The target is an archaeal TfoX/Sxy family protein.

Target sequence: MVDSCILAYSKAAVSRGCLKYYDKEKMIDIQKAFEAEVLKWKGVSSRPMMGCLCYFYNRKFIGFLVTDGIVLMKLSEKDQTSLKEKFGGKPFEMAGQTGRLWVTPLKGPRDVRSVMPFVRKRYEDVSSNPAKT

Starting minibinder sequence: SVFDGMDPEEKEYAKELLKDEESTDFPDEVRLFVLELAAKRAAKAKTKEKRMKLIAKGVMNLLFRLFFKAMDDDNLDFDDPEALKKEALKQYQ

Folding the sequences together gives this model.
């Protein structure tokens, strides 16, 4: 599904269509639930990028929403296994560039609560890393 | 400019490609540089239709590679056009 979003983006660019990996009308309840928590965190902002709704701690990625899913990054092997078992998540790769992205389907706003601990962990990693402050 | 080597149809298509909502998330000079790289690789195509498809594919692939690299490299600054162009050239090769 999220792989289909990336593929559809490439096809739309070739066909000259407007491509959007994030359908706000479809995702509004998920976005509201997600932002109700993450935008309270110090230094967190959102910015549309590459057709996705991206979330940052300052200039560092936390994760991003796509239609029917979330992409998370720099997860431990244990967390990747948990997301795979709980949500059917999988590694996300494009052109062999990253093995640290994790694509997790979200079917509704209740799934946001379940993935939030993984989002929080990434936030804590980027916001408390002393080498980057 | 990269447009000087294009006929009117190619030029219009390339300009529309740079206006796509997703591509405007990068600085103008980065988008033009990525277009230049993609056009260089697409110059080998024998037909205009094939060149235009390769240019669109090349631009979006490089922009996605920049996007994904920035997620992996916390030090790559989206508001630094020179760093982005340097990375785009690295990804192109």
């Amino acid at each position: 599904m999220v792989d289909s979003c990336i593929l559809a983006y490439s096809k739309a660019a070739v066909s000259r269509g407007c491509l959007k990996y994030y359908d706000k009308e479809k995702m509004i309840d998920i976005q509201k639930a997600f932002e109700a928590e993450v935008l309270k965190w110090k230094g967190v902002s959102s910015r549309p990028m590459m057709g996705c709704l991206c979330y940052f701690y300052n200039r560092k990625f936390i994760g991003f929403l796509v239609t029917d899913g979330i992409v998370l990054m720099k997860l431990s092997e244990k967390d990747q296994t948990s997301l795979k078992e709980k949500f059917g998540g999988k590694p996300f790769e494009m052109a062999g560039q990253t093995g640290r992205l994790w694509v997790t389907p979200l079917k509704g706003p209740r799934d946001v609560r379940s993935v939030m601990p993984f989002v929080r962990k990434r936030y804590e990693d980027v916001s408390s890393n002393p080498a980057k402050t | 400019s990269v447009f000087d080597g294009m006929d009117p149809e190619e030029k219009e298509y390339a300009k529309e490609l740079l206006k796509d909502e997703e591509s405007t998330d990068f600085p103008d000079e980065v988008r033009l540089f990525v277009l230049e790289l993609a056009a260089k690789r697409a110059a080998k195509a024998k037909t205009k239709e094939k060149r235009m498809k390769l240019i669109a594919k090349g631009v979006m692939n490089l922009l996605f590679r920049l996007f994904f690299k920035a997620m992996d490299d916390d030090n790559l600054d989206f508001d630094d056009p020179e760093a982005l162009k340097k990375e785009a050239l690295k990804q192109y090769q």

Every structure and binding outcome described here is a computational prediction, not a measurement.

## Variant 1: Phe64

Changing the binder's phenylalanine 64 to valine is predicted to favor binding. In helix 3, the ring reaches target Ile6, Tyr21, Met50 and Met94, whereas valine sits against Met94 and Gln97. The binder also shifts on the target, so the smaller side chain may help by letting the helix settle differently. Val64 is carried forward.

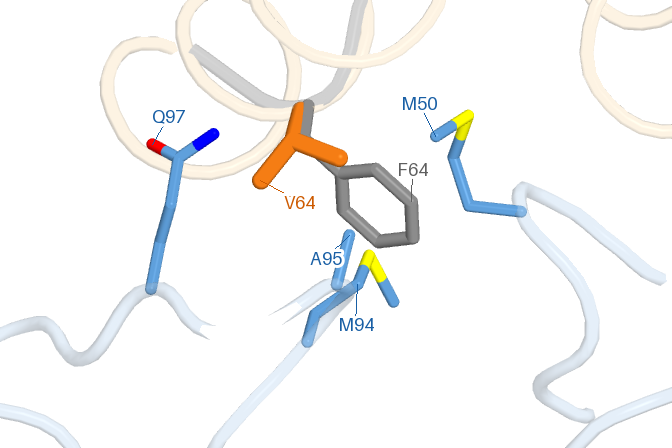
Phenylalanine 64 (gray) to valine (orange), with the old binder overlaid on the new pose and target Met50, Met94, Ala95 and Gln97 in blue. Only one of the repeated predictions is pictured each time, with dashes for its possible hydrogen bonds; some don't hold up in repeat predictions, and the text doesn't count them.

## Variant 2: Phe67 and Asp80

Compared with the best design so far, phenylalanine 67 to tyrosine with aspartate 80 to isoleucine ranks lower for predicted binding. Phe67 lies among target Met50, Cys54, Phe61, Phe64 and Met94. Tyrosine hydrogen bonds to the target's Met49 backbone but gives up Cys54 and both aromatic rings, plausibly a poor exchange. Position 80 makes no lasting contact either way, though it may share the blame.

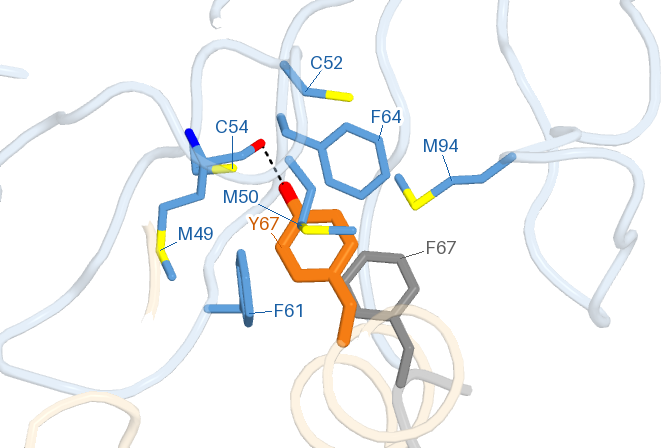
Phenylalanine 67 to tyrosine, among target residues including Met49, Met50, Phe61 and Phe64.

## Variant 3: Asp80

Aspartate 80 is changed to proline, and the modelled grip loosens. Neither residue steadily contacts the target, but nearby binder Asp77 and Asp79 lose salt bridges to target Arg59 and Arg47, respectively. The substitution may reshape the loop that presents those charges.

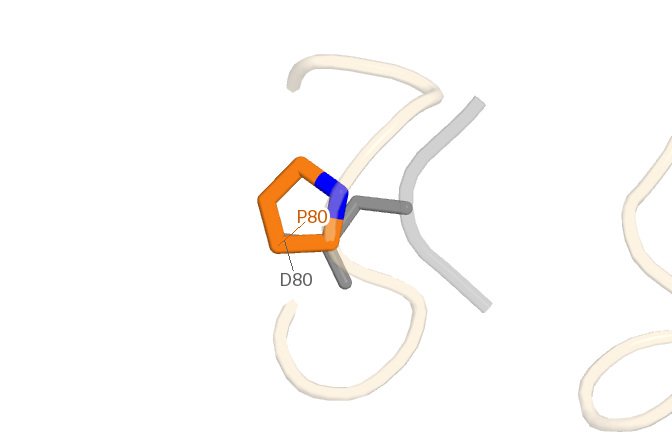
Aspartate 80 to proline, with no target residue near enough to show.

## Variant 4: Asp72

Against the best design so far, aspartate 72 to glutamate is predicted to leave binding about the same. Both carboxylates pair with target Arg100, and the extra methylene brings no evident advantage. Asp72 stays.

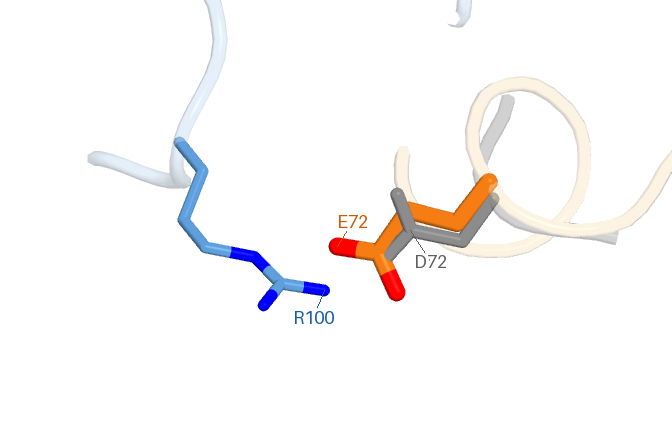
Aspartate 72 to glutamate, beside target Arg100.

## Variant 5: Asp72 again

Aspartate 72 to glutamine leaves the computed hold much as it was. The neutral amide gives up the salt bridge to target Arg100 and only grazes Lys74 and Gly99, which suggests that this charge pair is dispensable. Glutamine is not adopted.

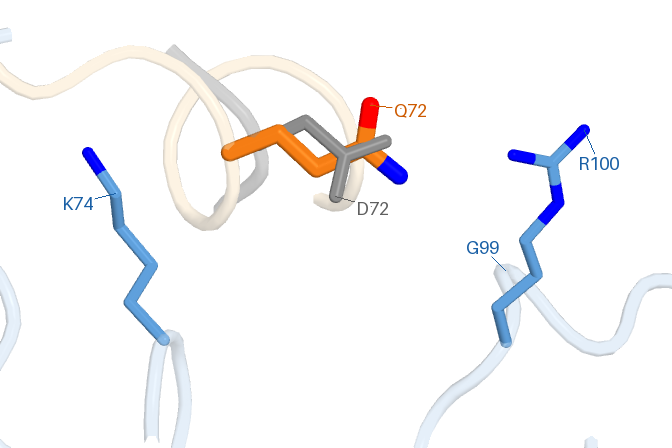
Aspartate 72 to glutamine, with target Lys74, Gly99 and Arg100.

## Variant 6: Lys19

Lysine 19 to aspartate is neutral for predicted binding. This helix 1 lysine just brushes target Lys11, and aspartate finds no steady partner. The position seems too peripheral for the charge reversal to count, and Lys19 remains.

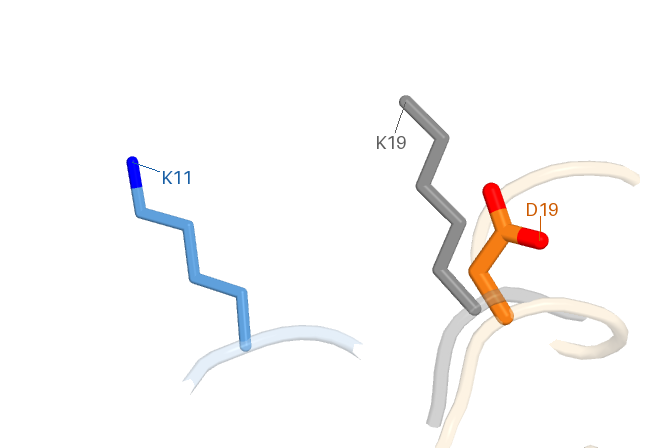
Lysine 19 to aspartate, near target Lys11.

## Variant 7: Phe26

The phenylalanine 26 to glutamine variant ranks about level with the best design so far for predicted binding. The loop's phenylalanine rests on target Met50, which glutamine scarcely reaches. Other binder residues also cover Met50, perhaps cushioning the loss. Phe26 is retained.

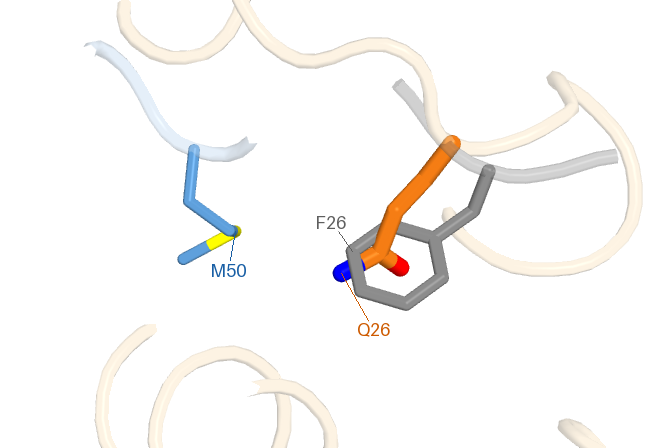
Phenylalanine 26 to glutamine, beside target Met50.

## Variant 8: Ala70 and Asp74

The binder takes two substitutions, alanine 70 to glycine and aspartate 74 to leucine, and its predicted grip weakens. Glycine nearly loses alanine's contact with target Phe61. Leucine trades salt bridges with target Lys74 and Arg122 for a contact with Thr133. A nonpolar residue seems ill suited to that basic patch, but glycine can also destabilize a helix, and the effects cannot be separated.

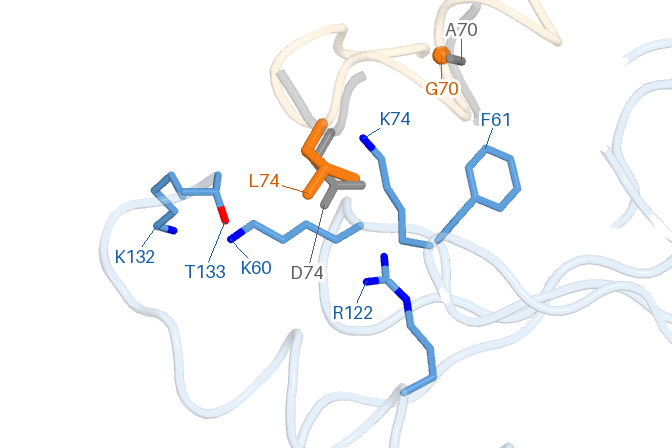
Alanine 70 to glycine and aspartate 74 to leucine, with target Phe61, Lys74, Arg122 and Thr133.

## Variant 9: Met71

Relative to the best design so far, methionine 71 to isoleucine is predicted to make a better binder. Both side chains occupy the hydrophobic pocket of target Phe61, Phe64, Met73 and Leu101, and binder Phe68 now regains a contact with Leu101 that it lost in the first variant. The branched, less flexible isoleucine may fill the site at a lower entropic cost. Ile71 is carried forward.

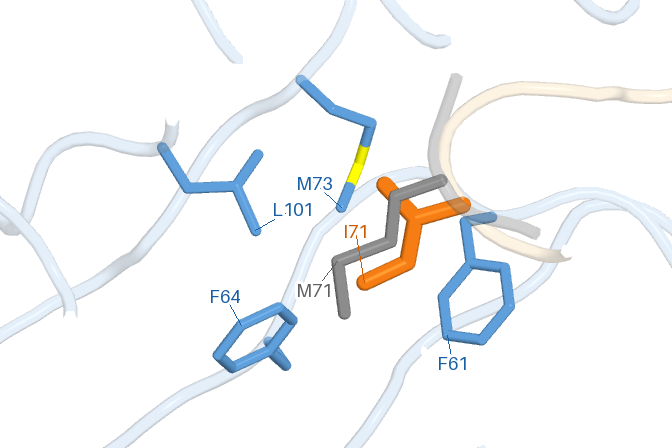
Methionine 71 to isoleucine, among target Phe61, Phe64, Met73 and Leu101.

## Variant 10: Asp25 and Phe78

Together, aspartate 25 to glycine and phenylalanine 78 to proline tighten the computed hold. Asp25 touches target Met49 and hydrogen bonds to the Met50 backbone. Gly25 instead bonds through its backbone to target Arg47, while binder Thr24 forms a main-chain hydrogen bond with Met50. In the other loop, Pro78 keeps phenylalanine's contact with target Met49 and adds Arg59 and Phe61.

Both loops appear to fit more closely, although binder Glu22 loses its contacts with target Lys20 and Met50. Neither substitution can be credited alone, and both are kept.

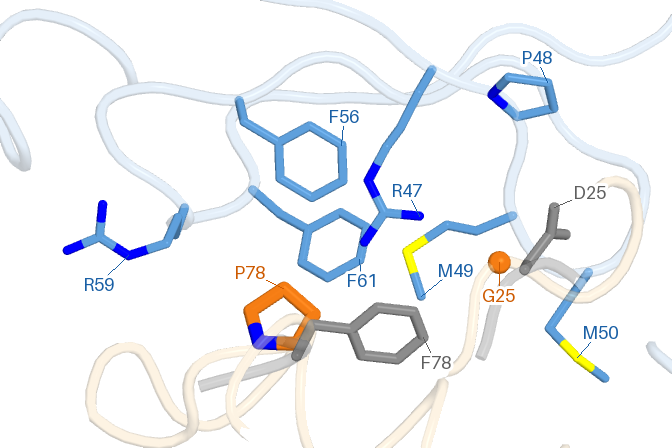
Aspartate 25 to glycine and phenylalanine 78 to proline, with target Arg47, Met49, Met50, Arg59 and Phe61.

## Variant 11: Phe67 and Asp73

Phenylalanine 67 to tyrosine with aspartate 73 to alanine is strongly unfavorable for predicted binding. Tyrosine keeps the same target neighbors this time, and position 73 has no steady contact before or after, so the contacts do not explain the drop. Burying a hydroxyl in a nonpolar site is one possible cause.

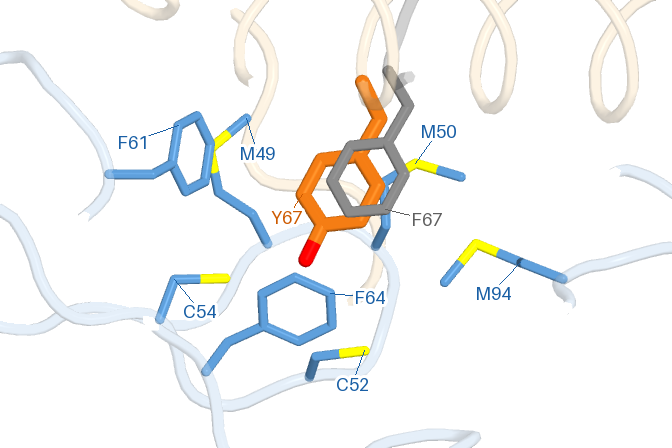
Phenylalanine 67 to tyrosine, with target Met50, Cys54, Phe61, Phe64 and Met94.

## Variant 12: Gly25 and Asp77

Set against the best design so far, glycine 25 to tyrosine with aspartate 77 to glycine ranks far lower for predicted binding. Tyr25 leans on target Met49 but loses the backbone hydrogen bond to Arg47, and Gly77 cannot keep the salt bridge to target Arg59. Binder Ile71 and Pro78 also part from target Phe64 and Phe61, respectively, so the disturbance seems to spread into the hydrophobic center.

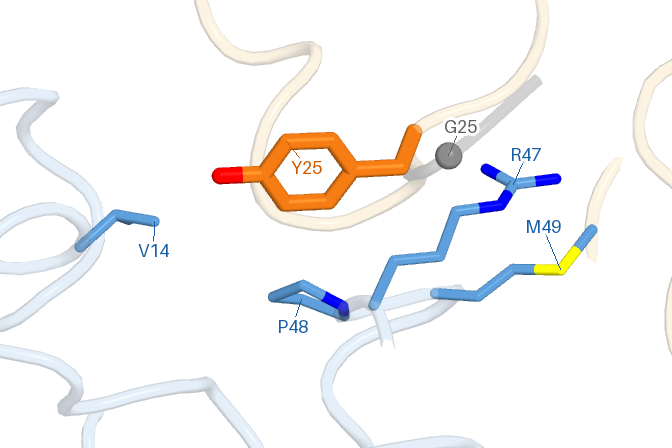
Glycine 25 to tyrosine, near target Val14, Arg47, Pro48 and Met49.

## Variant 13: Asp20

Aspartate 20 is changed to glutamate, and the modelled grip stays about the same. This helix 1 residue moves from target Tyr9 to Ile6, apparently an even trade. The substitution is not kept on its own.

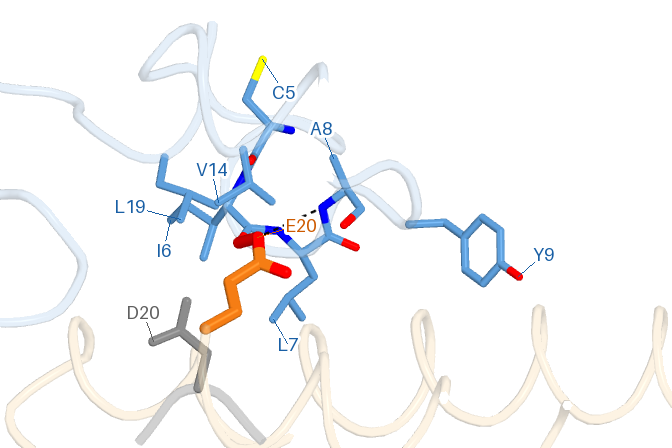
Aspartate 20 to glutamate, near target Ile6, Leu7 and Tyr9.

## Variant 14: Asp20 and Glu21

Aspartate 20 to glutamate with glutamate 21 to valine is expected to give a better binder than the best design so far. Position 20 moves from target Tyr9 to Leu7, and Val21 meets target Ile6, where Glu21 had no steady partner. Since Glu20 alone is neutral, the new hydrophobic contact from valine is the likely difference, perhaps with help from its neighbor. Both are carried forward.

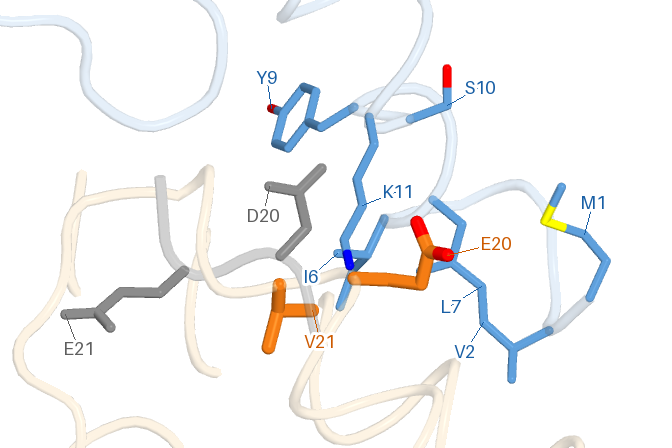
Aspartate 20 to glutamate and glutamate 21 to valine, with target Ile6, Leu7 and Tyr9.

## Variant 15: Phe67 and Asp74

Phenylalanine 67 to tryptophan with aspartate 74 to tryptophan leaves the predicted hold much looser. Trp67 adds target Met49 and Cys52 to the existing contacts, but binder Val64 slips from target Met94 and Gln97 to Ala95. Trp74 lies against target Lys60, Phe61 and Lys74, without the salt bridges to Lys74 and Arg122. Crowding and lost charge pairing could each contribute.

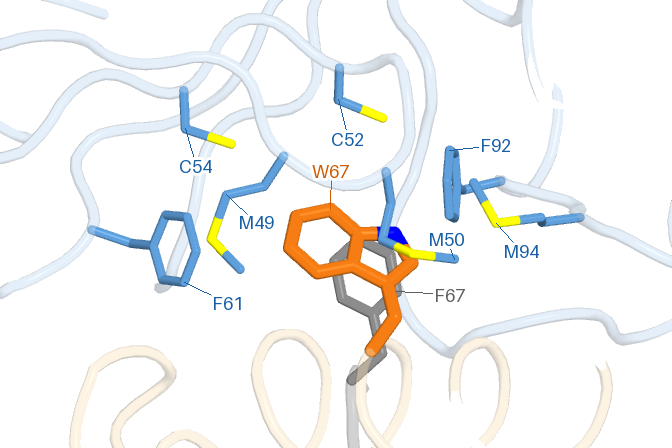
Phenylalanine 67 to tryptophan, among target Met49, Met50, Cys52, Phe61 and Met94.

## Variant 16: Asn61 and Ile71

Asparagine 61 to methionine with isoleucine 71 to valine is roughly neutral for predicted binding. Either residue at binder position 61 only skims target Gln97. Valine keeps all of isoleucine's partners, suggesting that the pocket tolerates a slightly smaller branched side chain. Neither substitution is adopted.

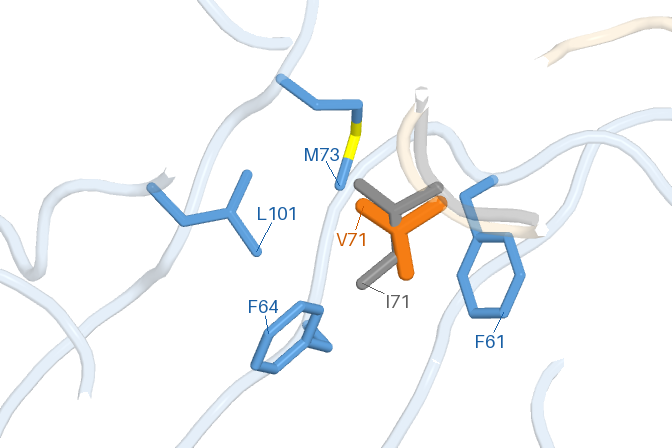
Isoleucine 71 to valine, among target Phe61, Phe64, Met73 and Leu101.

## Variant 17: Ile71

The isoleucine 71 to aspartate variant ranks far below the best design so far for predicted binding. The binder repositions, and aspartate forms salt bridges with target Lys74 and Arg122 and hydrogen bonds with Lys60 and Phe61. Of isoleucine's nonpolar contacts, only target Met73 remains. The new polar bonds presumably cannot repay the loss of hydrophobic packing.

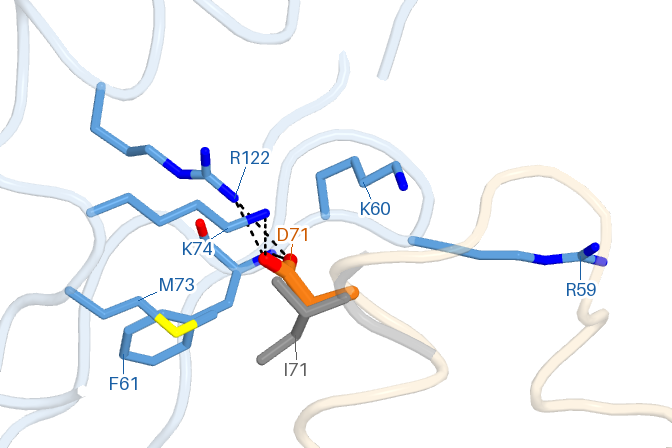
Isoleucine 71 to aspartate, with the old binder overlaid on the new pose near target Lys60, Phe61, Met73, Lys74 and Arg122.

## Variant 18: Lys19 and Thr24

Helix 1 is altered by lysine 19 to glutamate and threonine 24 to aspartate, and the computed grip slackens. Position 19 has no steady contact in either form. Asp24 preserves the main-chain hydrogen bond with target Met50 but loses threonine's packing against it, and binder Pro78 loses target Phe56. A carboxylate beside methionine is a plausible cause, though it is not tested alone.

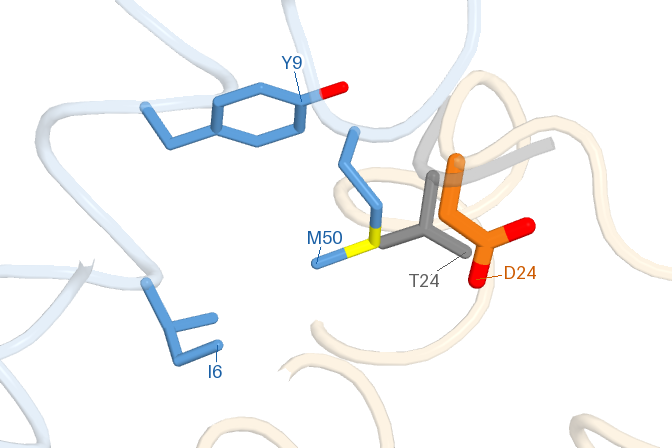
Threonine 24 to aspartate, near target Ile6, Tyr9 and Met50.

## The overall best design

Variant 14 ranks highest, far above the start for predicted binding, and its interface is modelled with confidence. It differs from the start by Glu20, Val21, Gly25, Val64, Ile71 and Pro78.

Final sequence: SVFDGMDPEEKEYAKELLKEVESTGFPDEVRLFVLELAAKRAAKAKTKEKRMKLIAKGVMNLLVRLFFKAIDDDNLDPDDPEALKKEALKQYQ

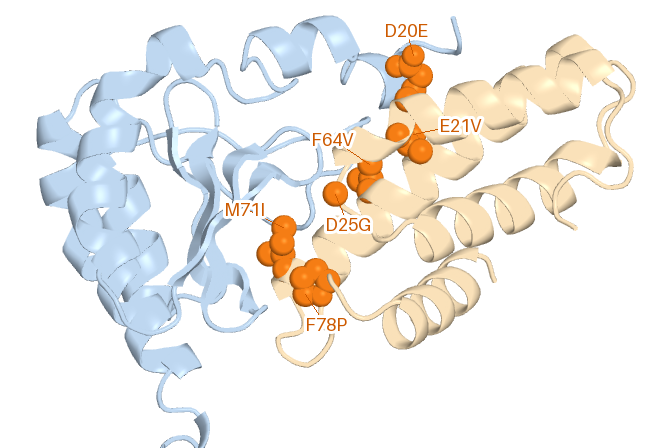
The final complex, with the target pale blue, the binder pale orange and the side chains that differ from the start as orange spheres.

## What this target wants

The predictions favor a hydrophobic face on binder helix 3: phenylalanine at 67 against target Met50, Cys54, Phe61, Phe64 and Met94, a branched aliphatic residue at 71 in the adjoining pocket, and a compact valine at 64. Binder Phe68, never varied, extends this face toward target Phe92 and Leu101.

Around that center, the evidence comes mostly from paired substitutions. It favors a nonpolar residue at 21 for target Ile6, threonine at 24 against Met50, and glycine at 25 together with proline at 78. Binder aspartates 74, 77 and 79 complement the target's basic rim of Lys74, Arg122, Arg59 and Arg47, while positions 19, 26 and 72 tolerate the single substitutions tried.

The clearest things to avoid are aspartate at 71 and proline at 80. Variants that put tyrosine or tryptophan at 67, or remove the acid at 74 or 77, are also predicted to bind more weakly, though each carries a second substitution.